The binder, a 63-residue pair of helices, covers a patch of eukaryotic translation initiation factor 4E made of a helical stretch, the strands beside it and nearby loops. This surface mixes hydrophobic side chains with charged ones, many of them acidic. All structures here are computed, and every binding outcome is a prediction drawn from them, with nothing measured.

Target: MSSSTYINDVWSLYFHDPYDMNWDANSYKFITTISSVEDFVNIYKAFEDLWLRGMFFIMREHIMPRWEDENNINGGCLSFKVNKQDFNDKLFEIASLILGETMGKTDITSMNINGLSISPKKNYHIIRIWLKNNDRVNKNLFNLHVHPYSVVMYKPHNESI

Starting binder: MRRRRRRRRAARRRREIIREMQRESREFFSRDRDREEYRRRLKRFLAILRRFLAELKAVDAAE

In silico complex, binder last:
């Protein structure tokens, strides 16, 4: 019997090759599931040099990291930049809150989070928080702690305007 | 006593696995980016990561 500290949901870790121009479902490489604090901590430590090198996605188990997924199509992403120096620490903070269902200031806000993604750029990284719908997207609904001068942007996947 | 030793062995094994995964990652990214070779290397690298992650889960489950 496991002594693992189980989290509320099961999440899937995906990788997308930054050199692959194909974005169909098959281009997202499943790595593993995360169902416990121990799972996440092990992955976080083991991927210490990887988080900066590729596109990674942590999504609730049955949600593909594609905007076309039925769970994503009516929502969007909160996005913000993180400098490379602080990235691993910020990733740990954000992912821990998401996996622990405490990123939202209410349970409803937390449960509306479908996952997160990491996009490496030359001088910084972008973290995106994927939201199920466009209803509760004000950054003040989240326990999101970014530098005061960082811009937190929300962009729906579907342009309704 | 026996439980305490088993926990220490498990913790040591987890650290060993994590260090090996970090080493494999650094080696993977240290090579040139020949596109054809890169895809084969990536496939192999991901298989290695998945095997180590499965071992980590097994160590945790045995505890």
């Amino acid at each position: 019997m496991s002594s693992s500290t189980y989290i509320n949901d099961v999440w899937s870790l995906y990788f997308h090759d930054p050199y692959d121009m194909n974005w169909d479902a098959n281009s997202y490489k499943f790595i593993t599931t995360i169902s416990s604090v121990e799972d996440f901590v092990n992955i976080y430590k083991a991927f210490e040099d990887l988080w900066l090198r590729g596109m990674f996605f942590i999504m609730r188990e049955h949600i593909m990291p594609r905007w076309e997924d039925e769970n994503n199509i009516n929502g969007g992403c909160l996005s913000f930049k993180v400098n490379k120096q602080d990235f691993n620490d910020k990733l740990f903070e954000i992912a821990s809150l998401i996996l622990g269902e405490t990123m939202g200031k209410t349970d409803i806000t937390s449960m509306n989070i479908n996952g997160l993604s990491i996009s490496p750029k030359k001088n910084y990284h972008i973290i995106r928080i994927w939201l199920k719908n466009n209803d509760r997207v004000n950054k003040n609904l989240f326990n999101l702690h970014v530098h005061p001068y960082s811009v937190v942007m929300y962009k729906p996947h579907n342009e309704s305007i | 006593m026996r439980r305490r030793r088993r926990r220490r062995r498990a913790a040591r094994r987890r650290r060993e696995i994590i260090r090996e995964m970090q080493r494999e990652s650094r080696e993977f990214f240290s090579r040139d980016r020949d596109r054809e070779e890169y895809r084969r290397r990536l496939k192999r690298f991901l298989a290695i990561l998945r095997r180590f992650l499965a071992e980590l889960k097994a160590v945790d489950a045995a505890e």

## Glutamate at 22

Q22->E changes a residue on the binder's first helix that rests on target A46 and hydrogen-bonds to the backbone of target K45. The predicted outcome is a large loss of binding. No reliable complex emerges, probably because the new carboxylate faces the target's acidic E48 and D49.

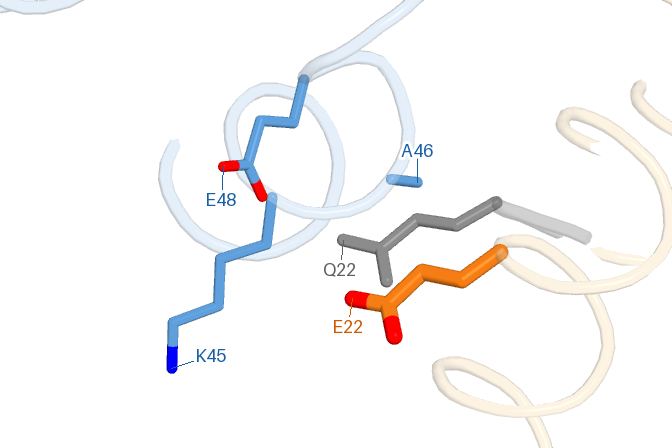
Q22->E near target K45, A46 and E48, with the old side chain gray, the new one orange and target residues blue. Throughout, dashed lines are the polar contacts of just the one model drawn; only those that persist from model to model count as bonds in the text.

## Arginine at 22, histidine at 33

Q22->R + R33->H replaces the same glutamine, along with a loop arginine that grazes target Y19. This variant is predicted to bind more tightly than the start, and it becomes the working design. R22 keeps the contact with target A46, lies against E48 and forms salt bridges to E48 and D49, while H33 makes no lasting contact. Charge pairing is the likely gain, though neither edit is tested alone.

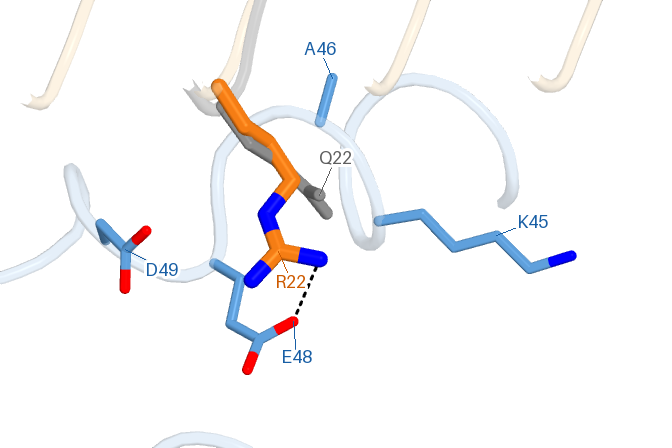
Q22->R near target K45, A46, E48 and D49.

## Positions 25 and 45

S25->L + F45->Y alters a residue on each helix, both touching target L50. The call is that predicted binding is sharply down, with no dependable pose. Leucine may crowd a space sized for serine, or the tyrosine hydroxyl may be buried without a partner.

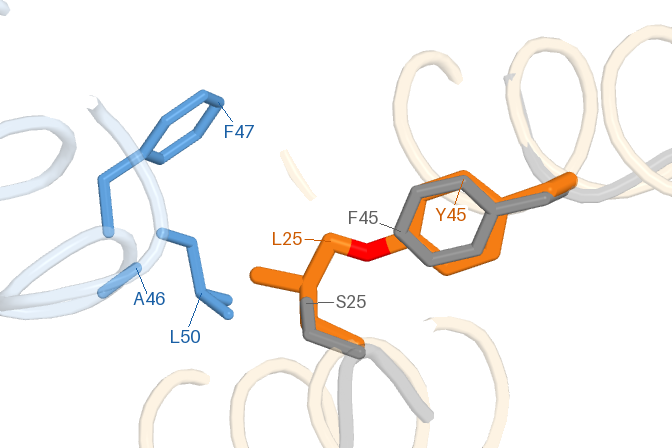
S25->L + F45->Y near target A46, F47 and L50.

## Isoleucine at 22

R22->I replaces the arginine paired with target E48 and D49. The binder bearing it is expected to stick far less well than the working design, and it finds no convincing placement. A short, branched hydrocarbon offers those carboxylates nothing, which plausibly explains the drop.

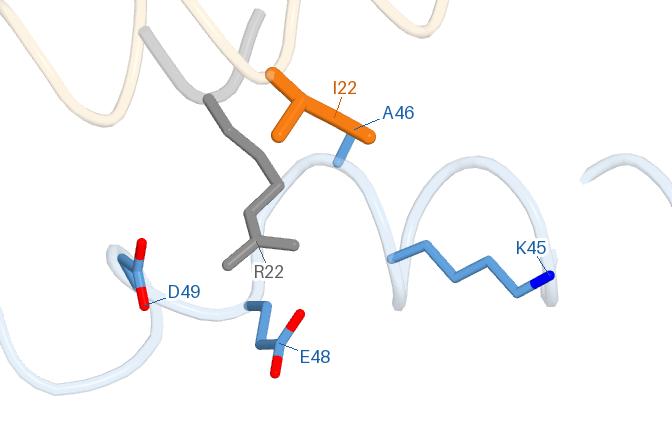
R22->I near target K45, A46, E48 and D49.

## Methionine at 57

K57->M changes a second-helix lysine that forms a salt bridge with target D39 and a hydrogen bond to the backbone of target T33. The modelled result is a large loss, leaving the pose uncertain. Methionine has similar reach but no charged amine, so those polar contacts appear to matter.

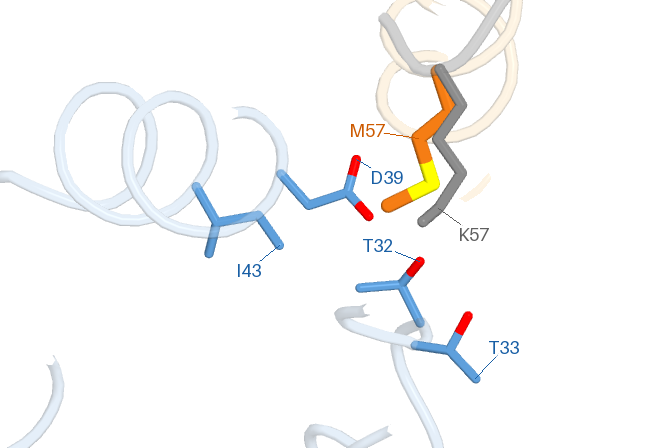
K57->M near target T32, T33, D39 and I43.

## Positions 22 and 26

R22->V + R26->K edits the arginines that pair with target D49, the first of which also reaches E48. This variant is predicted to bind far less tightly than the working design, and no trustworthy complex forms. Given the isoleucine result, valine could account for this, so the effect of K26 is unknown.

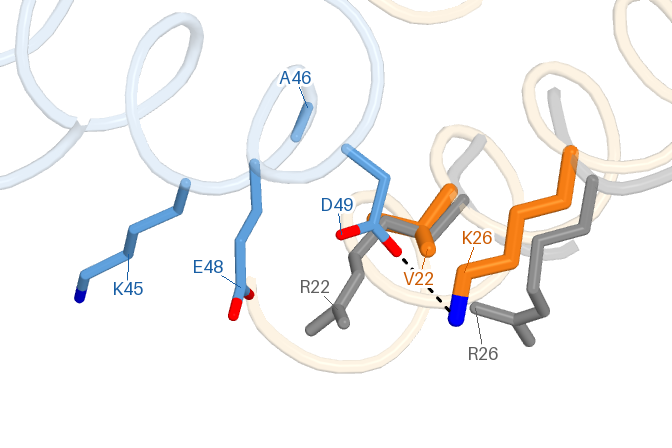
R22->V + R26->K near target K45, A46, E48 and D49.

## Positions 11 and 57

A11->P + K57->R combines a first-helix site that has no steady target contact with the lysine that holds target T33 and D39. Computed binding is sharply down. Yet R57 keeps both interactions, and binder R26 adds packing against target D49, so the contacts do not explain the fall. Proline may disrupt the helix, though arginine cannot be cleared.

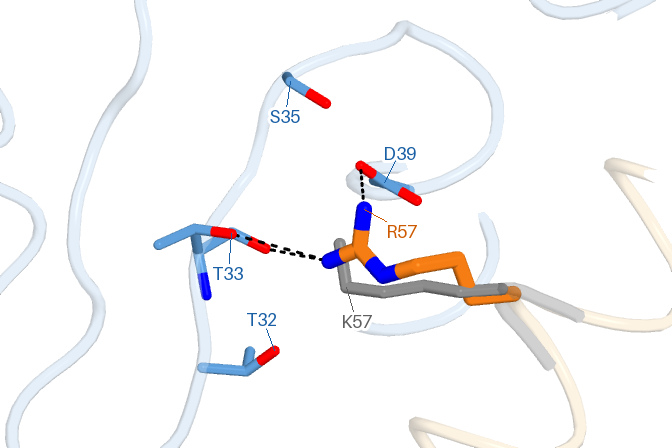
K57->R near target T32, T33, S35 and D39.

## Leucine at 38

Y38->L replaces a second-helix tyrosine that lies against target D17 and Y19 and hydrogen-bonds to D17. The resulting binder is expected to hold on far less well than the working design. Its placement becomes unreliable, perhaps because leucine lacks the reach and flat face to cover this target loop.

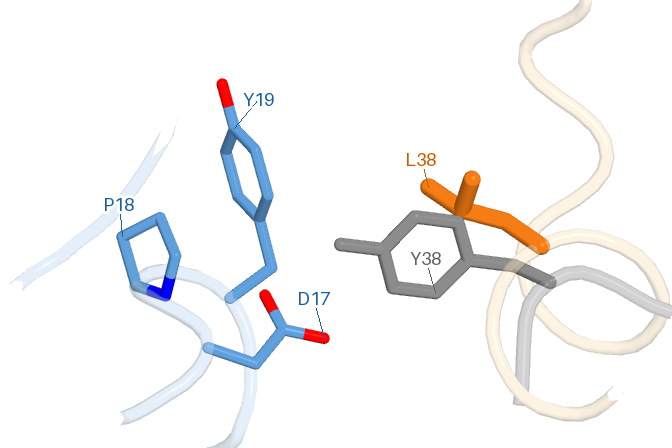
Y38->L near target D17, P18 and Y19.

## Positions 50 and 57

R50->A + K57->L edits the binder residues that hydrogen-bond to the backbone of target F30 and T33, the second of which also forms a salt bridge to D39. The predicted outcome is a large loss, with no credible pose. Neither new side chain can donate a hydrogen bond to the strand. Since losing the amine at 57 is already costly, the share due to A50 is unclear.

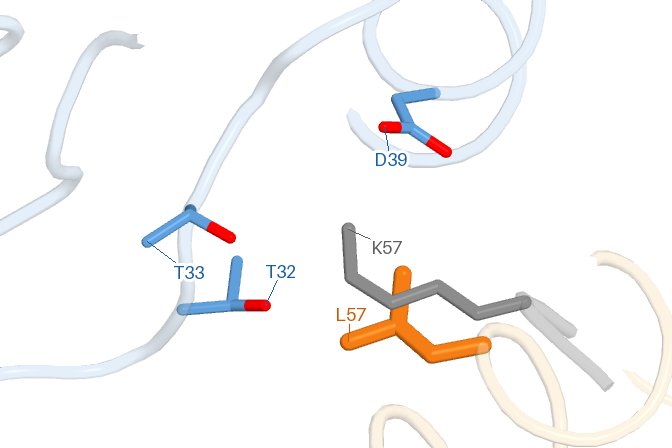
K57->L near target T32, T33 and D39.

## Lysine at 52

F52->K changes a second-helix residue that makes no steady contact with the target. Taken alone, this edit is predicted to tighten binding, and it joins the working design. K52 makes no steady contact either, so the reason is not evident. Replacing a possibly exposed aromatic ring, or adding positive charge opposite an acidic surface, could help indirectly.

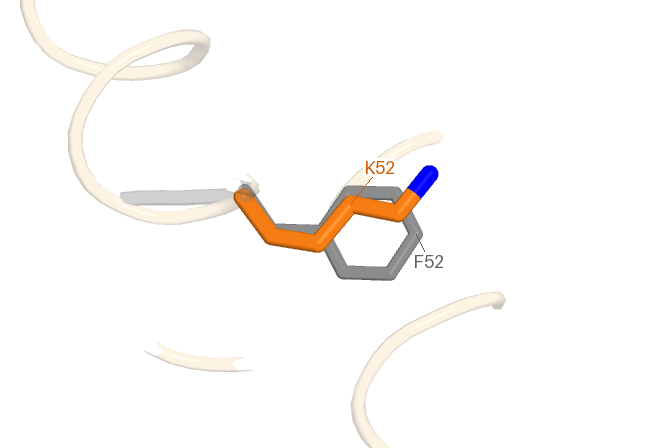
F52->K, with no target residue close enough to be drawn.

## Positions 29 and 56

F29->Y + L56->M edits a first-helix ring resting on target L50 and R53, and a second-helix leucine against target N42. Predicted binding is down. Both new residues keep those partners, while binder M21 picks up target F47 and binder R35 picks up target Y19. The contacts leave this loss unexplained.

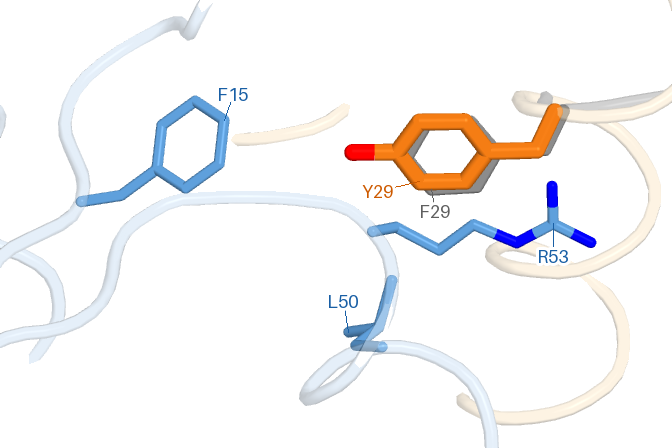
F29->Y near target F15, L50 and R53.

## Glycine at 56

L56->G strips away the side chain that leans on target N42. This binder is expected to stick far less well than the working design, and no firm pose is found. Glycine both removes the packing and tends to loosen a helix, here right beside binder K57.

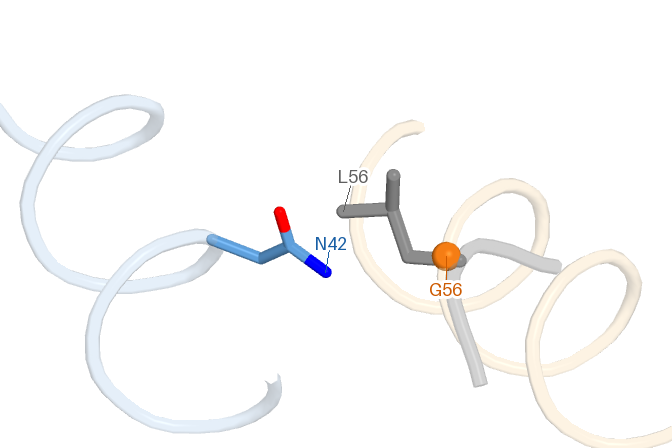
L56->G near target N42.

## Glutamate at 14

R14->E reverses a charge on the first helix, at a residue that only brushes target N42. The modelled outcome is a loss. E14 brushes N42 just the same, so the cause may be longer-range repulsion from the target's acidic E38 and D39.

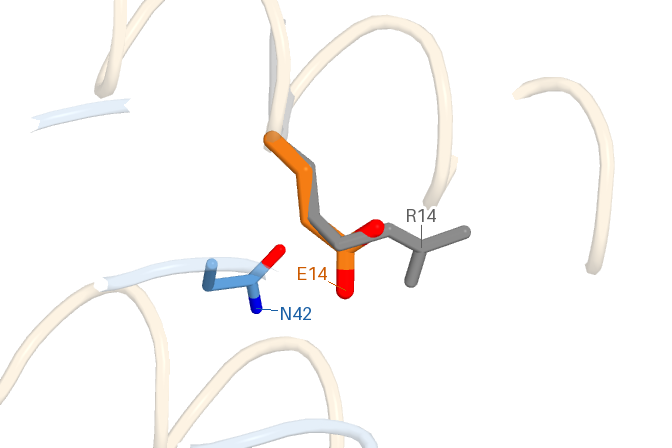
R14->E near target N42.

## Glutamate at 40

R40->E makes the same reversal on the second helix, at a site with no lasting target contact. The variant is predicted to bind about as tightly as the working design, and the edit is not kept. E40 also stays clear of the target, suggesting that the cost of an acid depends on where it sits.

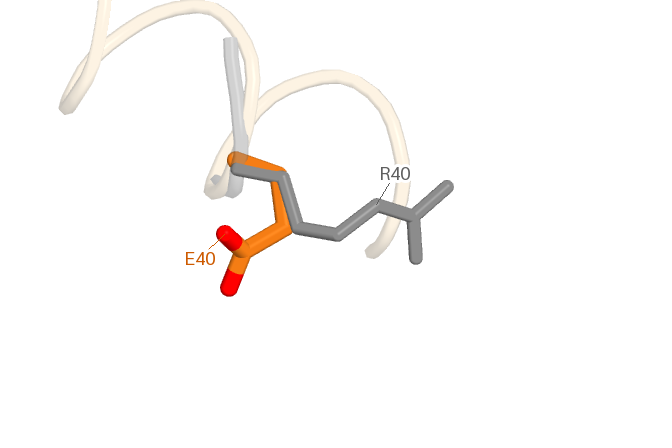
R40->E, with no target residue close enough to be drawn.

## Leucines at 29 and 45

F29->L + F45->L replaces both binder rings that touch target L50, the first of which also meets R53. Predicted binding is up, and both edits enter the working design. L29 keeps target L50 and R53 and adds D49, while L45 only skims L50. Binder L49 now packs against target F47, and binder R26 against D49. Binder Y38 loses its hydrogen bond to target D17, and binder L46 its contact with target F15. The smaller side chains may let the helices settle differently, but neither edit can be credited alone.

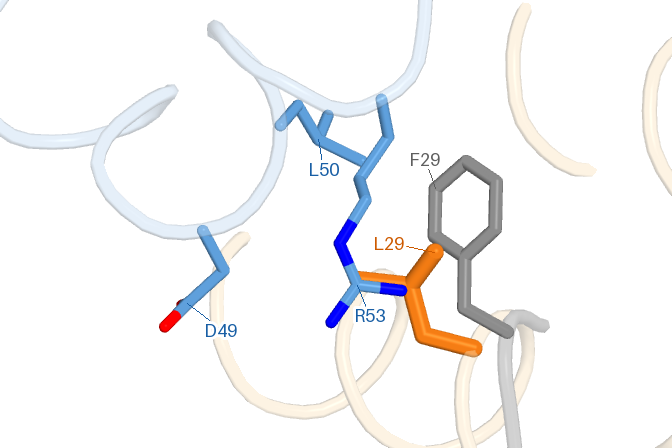
F29->L near target D49, L50 and R53.

## Methionine at 63

E63->M changes the binder's C-terminal residue, which makes glancing contact with target S3. The variant is expected to stick about as well as the working design, so it is set aside. M63 rests on target S2, but a contact between two chain ends, probably both mobile, seems to add little.

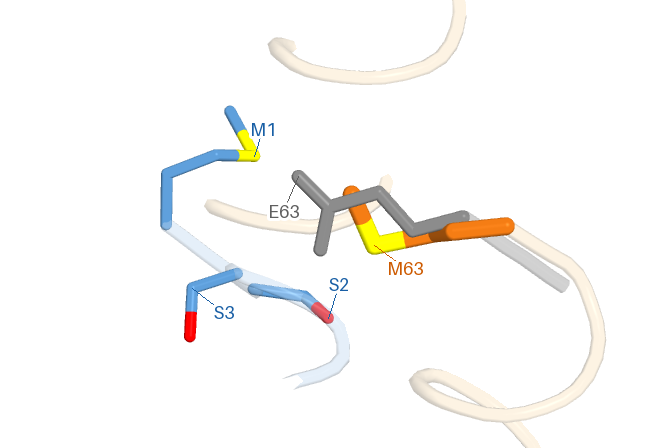
E63->M near target M1, S2 and S3.

## What the target wants

The best design carries Q22->R + F29->L + R33->H + F45->L + F52->K. It is predicted to bind far better than the start, with a confidently modelled interface.

Final binder: MRRRRRRRRAARRRREIIREMRRESREFLSRDHDREEYRRRLKRLLAILRRKLAELKAVDAAE

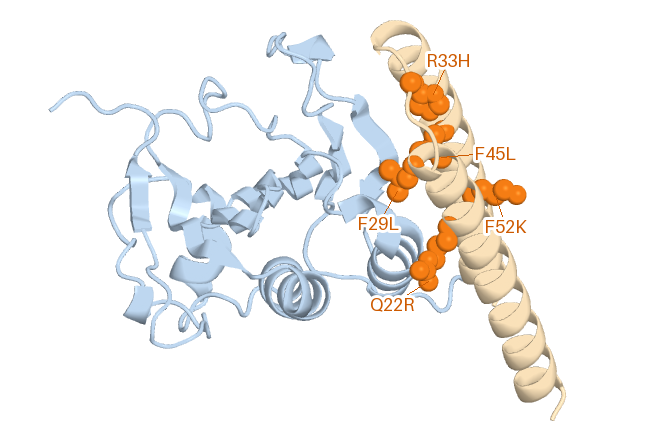
The final complex, with the target pale blue, the binder pale orange and side chains that differ from the start as orange spheres.

The predictions favor positive charge at both ends of the patch: binder R22 and R26 against target E48 and D49, and binder K57 against target D39 and the T33 backbone. Binder R50 also holds the strand, at target F30, though it is never edited alone.

Between these anchors, the models favor hydrophobic packing. Binder I18 and M21 cover target A46, binder L49 and L53 meet target F47, and binder S25 sits against target L50, where leucines at 29 and 45 together fare better than phenylalanines. Position 38 appears to need a large ring against target D17, even without the hydrogen bond, and 56 a helix-friendly side chain such as leucine against target N42. Away from the interface, lysine is preferred to phenylalanine at 52.

The predictions argue against acids at binder positions 14 and 22, hydrophobic replacements at 22 and 57, and glycine at 56. Proline at 11 and added bulk around target L50 are also suspect, though both appear only in paired edits.